Target, a YraN family protein from Alicyclobacillus (possibly one domain of it): MTRQETGRIAEEFACQYLTRTLGWTVLERNWRCRVGELDIVANDRGVLVVVEVRSRSGPAFGSPAESIAGAKAHQLQRLVPFLLNYLHRTDAQPLRIDAVAVYVRFGQITSFDHIRNLGL

Starting binder, a nanobody: EVQLVESGGGLVQPGGSLRLSCTASGMISSIKAMGWYRQAPGNQRELAATIYSDGSTIYADSVKGRFTISRDKNTVYLQMNSLKPEDTAVYYCHLLGSIDERSSRFYWGQGTQVTVSS

Predicted complex (target, then binder):
Amino acid sequence: MTRQETGRIAEEFACQYLTRTLGWTVLERNWRCRVGELDIVANDRGVLVVVEVRSRSGPAFGSPAESIAGAKAHQLQRLVPFLLNYLHRTDAQPLRIDAVAVYVRFGQITSFDHIRNLGL
Amino acid sequence: EVQLVESGGGLVQPGGSLRLSCTASGMISSIKAMGWYRQAPGNQRELAATIYSDGSTIYADSVKGRFTISRDKNTVYLQMNSLKPEDTAVYYCHLLGSIDERSSRFYWGQGTQVTVSS
């Protein structure tokens, strides 16, 4: 299984989890602008949640969520003004970053973690 | 709560200059970004310029070289030079600020009109 296929499977799983298990509304997937890309943008009861999806196969040091928080938060902060303009938001808007880390072995999802409030 | 107060709009002839300012008041633990959107009549709103907490800036292609964004504490400025009729729009200040360790809020100003006409 290619890295691209693994990423697609993980993202589809995350989208289904957010909508079907958590009851969130997914607003955008693979949204991009001049300065970067976002995996999933969702609404959780009025809070705009940027959800980063990471996939792992095999053993790794640390959790994927810790890696995402340490490296990605600054990049995501830069996209926020573009995202909010795209979504036509004109009122104060609370925001956060979550991650969904998906563990994949032999083309199958074996487990996942949903890590809330990584920072923004 | 947080309020954004804009000033500096007005009527100017083509080729002229204006300086917009926007001051944030209220409780913000840190400012992550400030900047300006604009919306011309009948058009979609666009991001004109943003300045981030590390001092870096982003401009729309349509204003690069003519507009300069800067920030001093809780006030952001937009120096607009070589103004053209297509710069006519309502300019809205924006702010991305931290409200606690792990969450932020995005704020919008009420807008200030800029009109470029002979």
């Amino acid at each position: 299984m290619t890295r691209q296929e693994t990423g697609r499977i993980a993202e589809e799983f995350a989208c289904q989890y957010l909508t079907r298990t958590l009851g969130w509304t997914v607003l955008e997937r693979n949204w991009r602008c001049r300065v970067g890309e976002l995996d999933i943008v969702a609404n959780d009861r009025g809070v705009l949640v940027v959800v980063e999806v990471r996939s792992r196969s095999g053993p790794a040091f640390g959790s994927p969520a810790e890696s995402i928080a340490g490296a990605k938060a600054h990049q995501l902060q830069r996209l926020v003004p573009f995202l909010l303009n795209y979504l036509h938001r004109t009122d104060a808007q609370p925001l956060r970053i979550d991650a969904v880390a998906v563990y994949v072995r032999f083309g199958q999802i074996t487990s996942f973690d949903h890590i809330r409030n990584l920072g923004l | 709560e947080v309020q954004l107060v804009e000033s500096g709009g007005g009527l100017v002839q083509p080729g002229g200059s204006l300086r917009l300012s926007c001051t944030a008041s209220g409780m913000i633990s840190s400012i992550k970004a400030m900047g300006w959107y604009r919306q011309a009549p009948g058009n979609q709103r666009e991001l004109a310029a943003t300045i981030y907490s590390d001092g870096s800036t982003i401009y729309a292609d349509s204003v690069k070289g003519r507009f300069t964004i800067s920030r001093d504490k809780n006030t952001v400025y937009l120096q607009m030079n070589s103004l053209k009729p297509e710069d006519t729009a309502v300019y809205y200040c924006h702010l991305l600020g931290s409200i606690d360790e792990r969450s932020s809020r995005f704020y919008w100003g009420q807008g200030t009109q800029v009109t470029v006409s002979s």

The site on the target comprised a helical stretch from Gln77 to Asn85, a strand from Gln93 to Ile97, and loops including Arg34, Val35, Arg89 to Ala92, Asn117 and Leu120. The nanobody met it with its three binding loops (CDR1 to CDR3) and with framework residues such as Tyr37, Arg45 and Trp108. Numbering is sequential along each chain, rather than by an antibody scheme. All structures and binding effects were computed, not measured.

## Round 1: Tyr107Thr

The binder's Tyr107, in CDR3, rested against target Ala92. Replacing it with threonine was computed to be favorable, and the variant became the running best. Thr107 made no lasting target contact, while binder Leu47 gained packing on target Pro81. The ring was evidently dispensable, though the contacts do not clearly explain the gain.

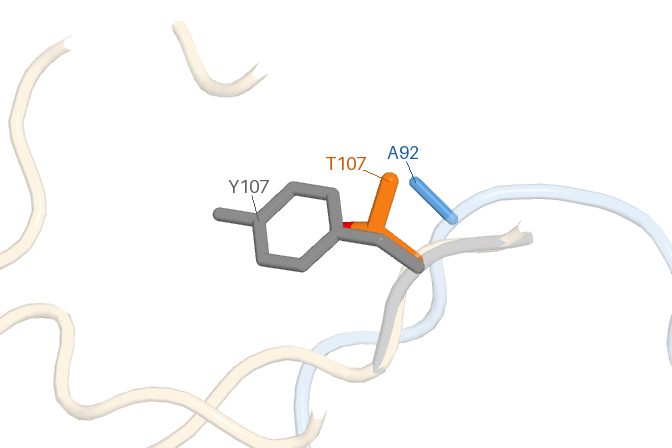
Tyr107Thr beside target Ala92, with the old side chain gray, the new one orange and target residues blue. Only one of the repeated predictions is pictured each time, with dashes for its possible hydrogen bonds; the discussion ignores those that don't recur across predictions.

## Round 2: Ala33Leu and Ile58Tyr

Binder Ala33 in CDR1 had no persistent target contact, and Ile58 in CDR2 lay against target Val35 and Phe82. Together, the substitutions were computed to be strongly favorable, and both were carried forward. Leu33 reached target Pro81, and Tyr58 packed on Phe82. Target Arg34 traded a hydrogen bond with the backbone of binder Tyr59 for a salt bridge with binder Asp61. Better coverage of the nonpolar helix surface probably helped, but neither substitution can be credited alone.

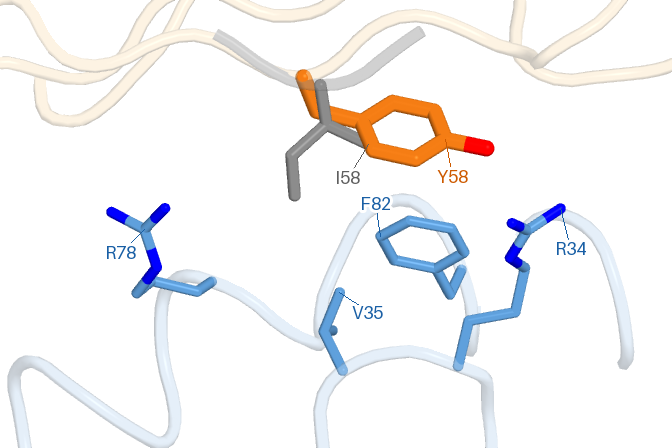
Ile58Tyr with target Arg34, Val35, Arg78 and Phe82.

## Round 3: Phe106Tyr

In CDR3, binder Phe106 nestled against target Val80, Pro81 and Leu84, its backbone hydrogen-bonded to that of Gln93. Adding a hydroxyl was computed to be highly unfavorable. The variant could not be placed reliably on the target, perhaps because a polar tip is costly in such nonpolar surroundings.

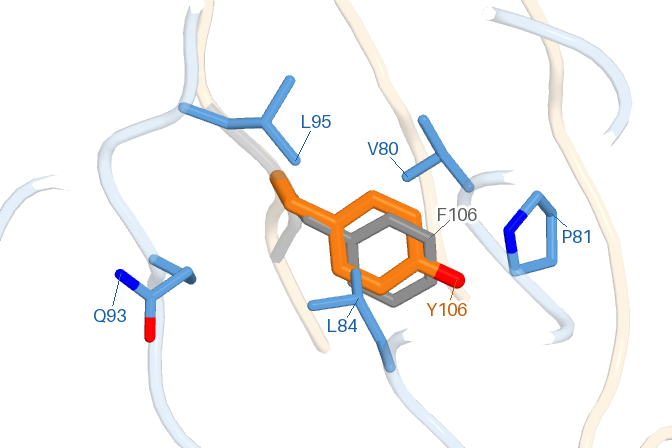
Phe106Tyr with target Val80, Pro81, Leu84, Gln93 and Leu95.

## Round 4: Leu96Pro

Binder Leu96, early in CDR3, touched target Val80. Proline here was computed to be very unfavorable, and no dependable binding arrangement emerged. Proline restricts the backbone and lacks an amide hydrogen, so it may have distorted the base of the loop.

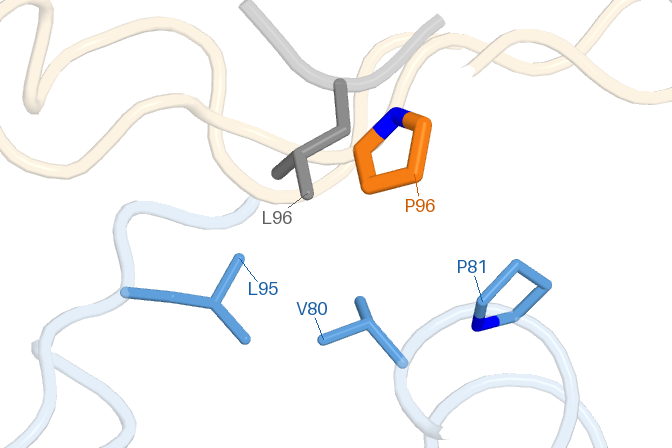
Leu96Pro laid onto the earlier design's pose, near target Val80, Pro81 and Leu95.

## Round 5: Phe106Val

Valine replaced the binder ring that contacted target Val80, Pro81 and Leu84. The computed effect was strongly unfavorable. Val106 kept the backbone bond to Gln93 and touched Leu84 and Leu95, but lost Val80 and Pro81. Although nonpolar, it was probably too short to fill the space.

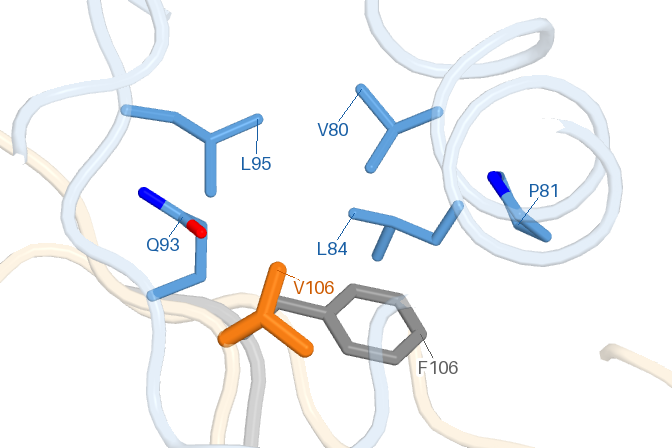
Phe106Val with target Val80, Pro81, Leu84, Gln93 and Leu95.

## Round 6: Tyr58Asp

Binder Tyr58, which lay against target Phe82, became aspartate. This was computed to be unfavorable. Asp58 formed a salt bridge with target Arg34, and binder Tyr59 regained its bond there, but Asp61 lost its own bridge. The design apparently gave up aromatic packing merely to exchange one ion pair for another.

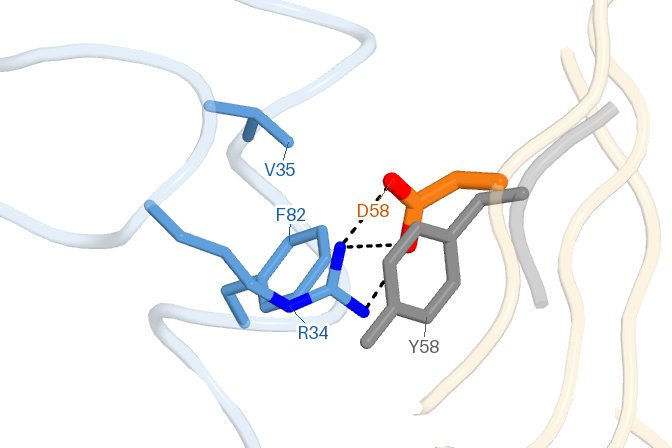
Tyr58Asp with target Arg34, Val35 and Phe82.

## Round 7: Ser104Val

Binder Ser104 in CDR3 paired backbone to backbone with target Leu95 and also hydrogen-bonded to the backbone of Leu120. Valine was computed to be unfavorable. It preserved the pairing and packed on both leucines, but the bond to Leu120 vanished. A small hydroxyl-bearing residue seemed to suit this spot better than added nonpolar bulk.

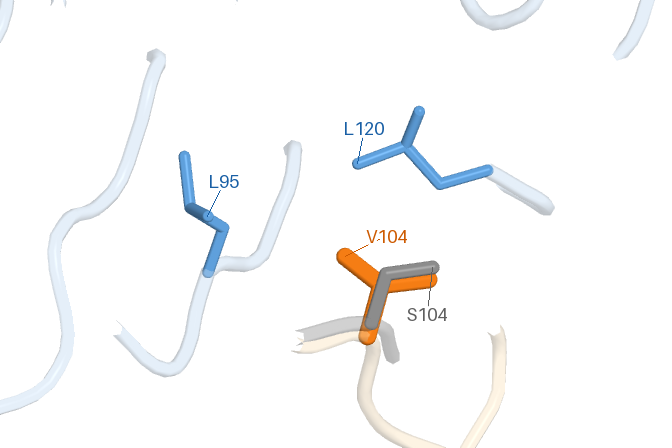
Ser104Val with target Leu95 and Leu120.

## Round 8: Lys32Ile and Phe106Tyr

Binder Lys32 in CDR1 leaned on target Gln77, and Phe106 on Val80, Pro81 and Leu84. The double substitution was computed to be highly unfavorable. Ile32 touched target Gln77 and Leu120, while Tyr106 held Leu84 and Gln93 but lost Val80 and Pro81. Given round 3, tyrosine was the likelier cause, and the effect of Ile32 remained unknown.

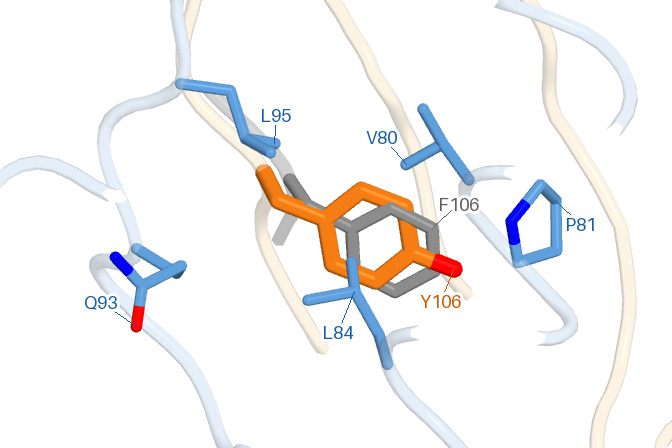
Phe106Tyr, from the double variant, with target Val80, Pro81, Leu84, Gln93 and Leu95.

## Round 9: Asp54Tyr and Arg105Tyr

Binder Asp54 in CDR2 only grazed target Arg78, while Arg105 in CDR3 lay against Ala92. Tyrosine at both positions was computed to be strongly unfavorable. The complex was too uncertain to interpret, so the loss could not be traced to either residue.

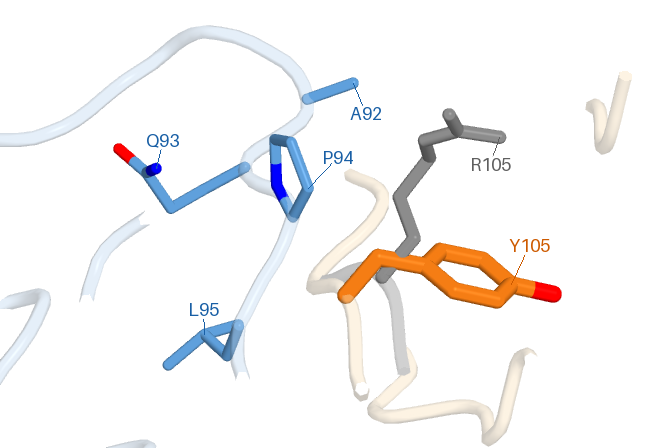
Arg105Tyr laid onto the earlier design's pose, near target Ala92, Gln93, Pro94 and Leu95.

## Round 10: Ile99Ser

The binder's Ile99, in CDR3, brushed target Pro94. Serine was computed to be about neutral and was not adopted. It had no regular target contact, suggesting that this side chain contributed little.

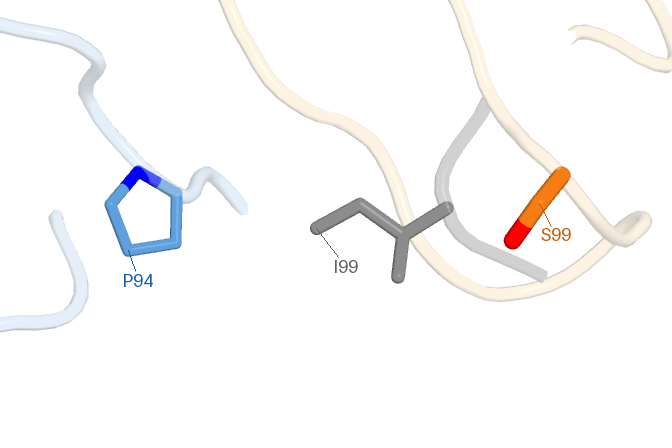
Ile99Ser near target Pro94.

## Round 11: Arg102Ala

Binder Arg102 in CDR3 rested on target Asn117. Trimming it to alanine made essentially no computed difference, and the running best stood. Ala102 still touched Asn117, so the long, charged side chain appeared unnecessary.

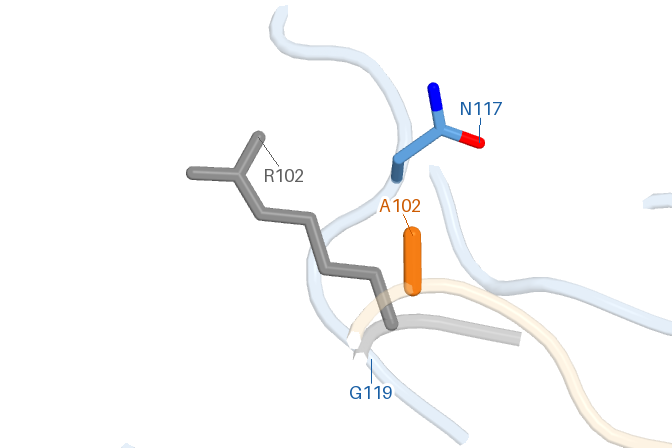
Arg102Ala with target Asn117 and Gly119.

## Round 12: Ser104Ile and Phe106Ile

Binder Ser104 hydrogen-bonded to target Leu95 and Leu120, and Phe106 covered Val80, Pro81 and Leu84. A pair of isoleucines was computed to be very unfavorable. Ile104 touched both target leucines but lost its hydrogen bonds, including the backbone pairing. Ile106 reached Leu84 and Leu95 while missing Val80 and Pro81. Each echoed the valine tried at its position, so both may have contributed.

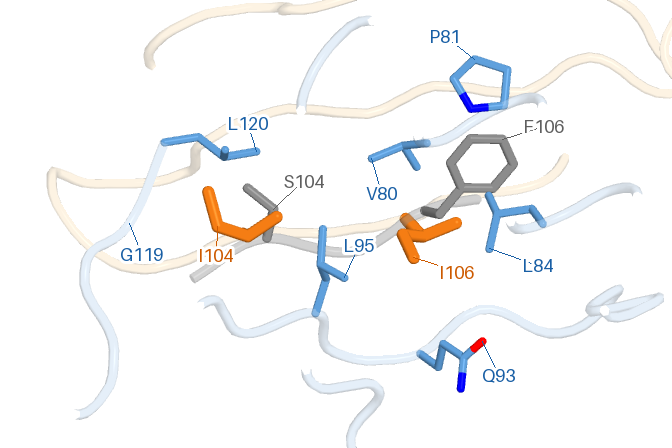
Ser104Ile and Phe106Ile with target Val80, Pro81, Leu84, Leu95 and Leu120.

## Round 13: His94Ile

At the base of CDR3, binder His94 made only glancing contact with target Pro81. The computed result for isoleucine was unfavorable. Its contact with Pro81 was just as marginal, and binder Arg45 gained packing on target Thr90. These contacts do not explain the loss.

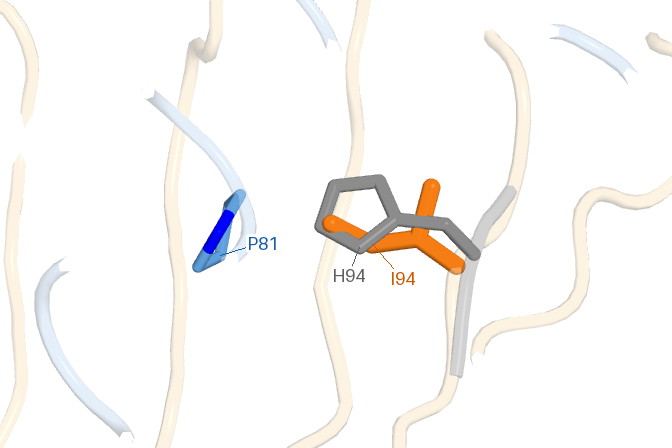
His94Ile near target Pro81.

## Round 14: Leu33Asn

Binder Leu33 sat against target Pro81. Asparagine, similar in size but polar, was computed to be strongly unfavorable. Asn33 still touched Pro81 and added a hydrogen bond to the backbone of target Gln77. That bond probably could not repay the cost of stripping water from an amide beside a nonpolar ring.

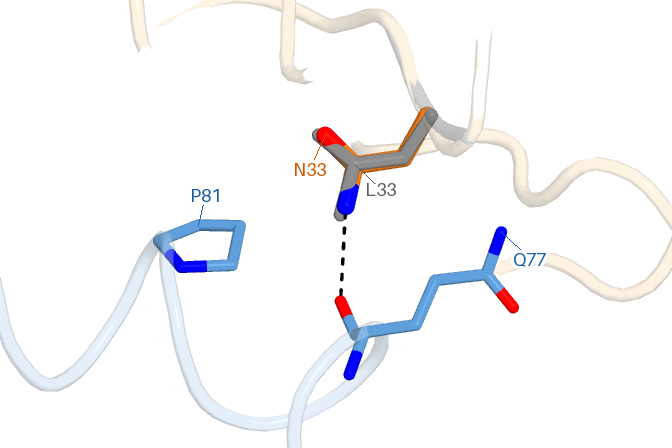
Leu33Asn with target Gln77 and Pro81.

## Round 15: Tyr52Arg

In CDR2, binder Tyr52 packed along target Arg78 and hydrogen-bonded to its backbone. Arginine was computed to be highly unfavorable. The nanobody took a different pose, with Arg52 bonding to the backbone of target Thr21. Losing the ring and placing a positive charge beside Arg78 may have destabilized the original arrangement.

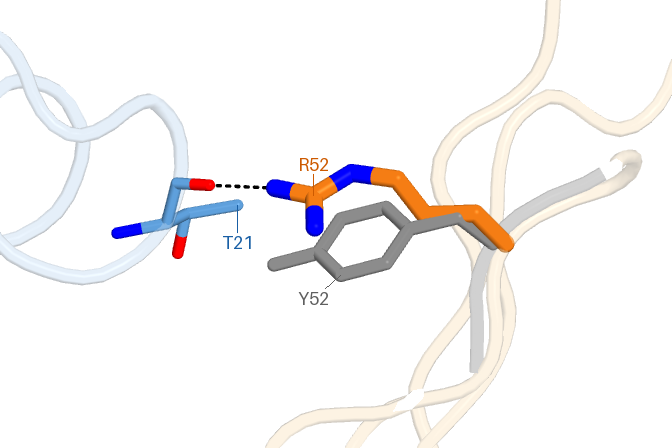
Tyr52Arg near target Thr21, with the old binder laid onto the new pose.

## Round 16: Leu96Trp

Tryptophan replaced binder Leu96, which touched target Val80. The substitution was computed to be favorable and joined the running best. Trp96 spanned target Gln77, Val80, Leu95 and Ile97, probably filling room between helix and strand that leucine had left empty. Binder Lys32 and Arg102 lost their packing, Glu101 gained a backbone bond to target Asn117, and Ser104 exchanged its bond to target Leu120 for another to Leu95.

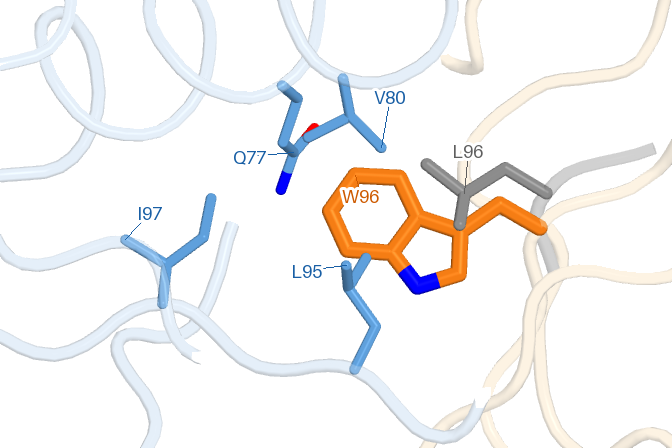
Leu96Trp with target Gln77, Val80, Leu95 and Ile97.

## Round 17: Arg105Glu

Binder Arg105 lay against target Ala92. Reversing its charge was computed to be very unfavorable, leaving no trustworthy model of the complex. The modest original contact does not explain this, although repulsion from nearby target Asp91 is conceivable.

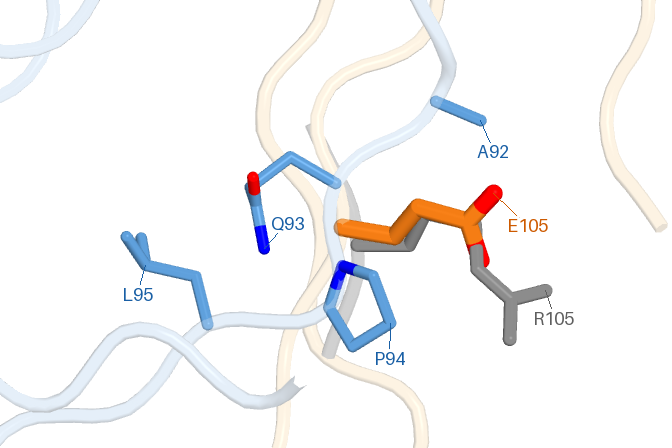
Arg105Glu laid onto the earlier design's pose, near target Ala92, Gln93, Pro94 and Leu95.

## Round 18: Phe106Tyr

With Trp96 now present, tyrosine again replaced binder Phe106, which still contacted target Val80, Pro81 and Leu84. The change was computed to be unfavorable, though less severely than before. Tyr106 kept all these contacts and the backbone bond to Gln93. The ring could therefore fit, leaving the cost of burying its hydroxyl as a plausible explanation.

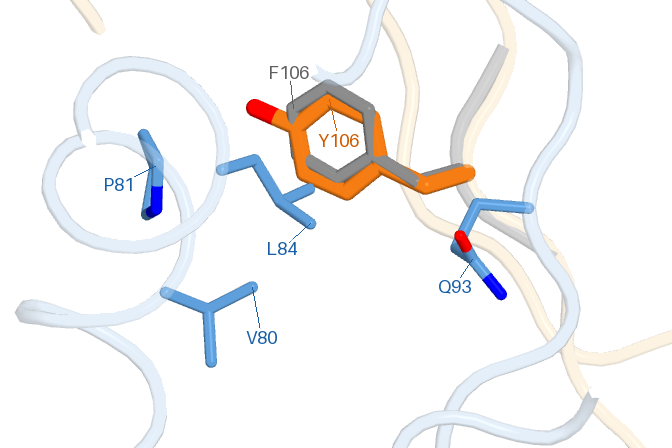
Phe106Tyr in the Trp96 design, with target Val80, Pro81, Leu84 and Gln93.

## What the target wants

The best design overall came from round 16 and carried Ala33Leu, Ile58Tyr, Leu96Trp and Tyr107Thr. It was computed to be far more favorable than the start, with a confidently predicted interface.

Final sequence: EVQLVESGGGLVQPGGSLRLSCTASGMISSIKLMGWYRQAPGNQRELAATIYSDGSTYYADSVKGRFTISRDKNTVYLQMNSLKPEDTAVYYCHLWGSIDERSSRFTWGQGTQVTVSS

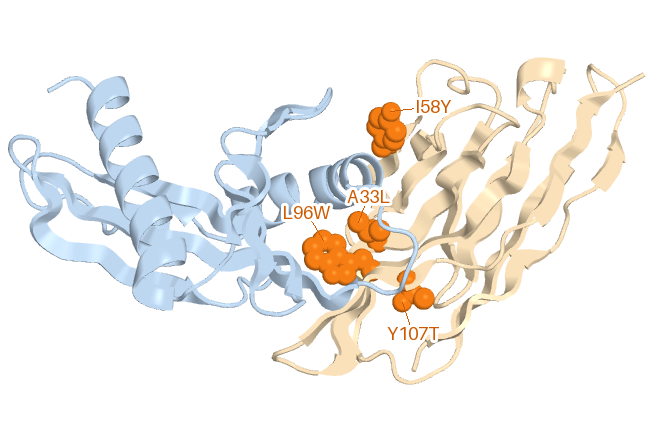
The final complex, with the target pale blue, the binder pale orange and side chains that differ from the start as orange spheres.

The predictions favored close nonpolar packing on the target's helix and adjoining strand. On the binder, that meant phenylalanine at 106 against target Val80, Pro81 and Leu84, tryptophan at 96 between helix and strand, leucine at 33 on Pro81, and tyrosine at 58 on Phe82.

Around this core, they favored keeping binder Tyr52 against target Arg78, a small serine at 104 for pairing with target Leu95, and the original His94 and Arg105. Binder Tyr37, Arg45, Leu47 and Trp108, and the final salt bridges from Asp54 and Asp61 to target Arg78 and Arg34, also lined the interface but were never tested by single substitution. Binder positions 99 and 102 tolerated smaller residues, and 107 did better with one.

The predictions argued against a hydroxyl or a smaller branched side chain at 106, polar replacements at 33 and 58, proline at 96, nonpolar bulk at 104, arginine at 52 and glutamate at 105. A new hydrogen bond or salt bridge did not compensate when it came at the expense of a well-placed nonpolar side chain.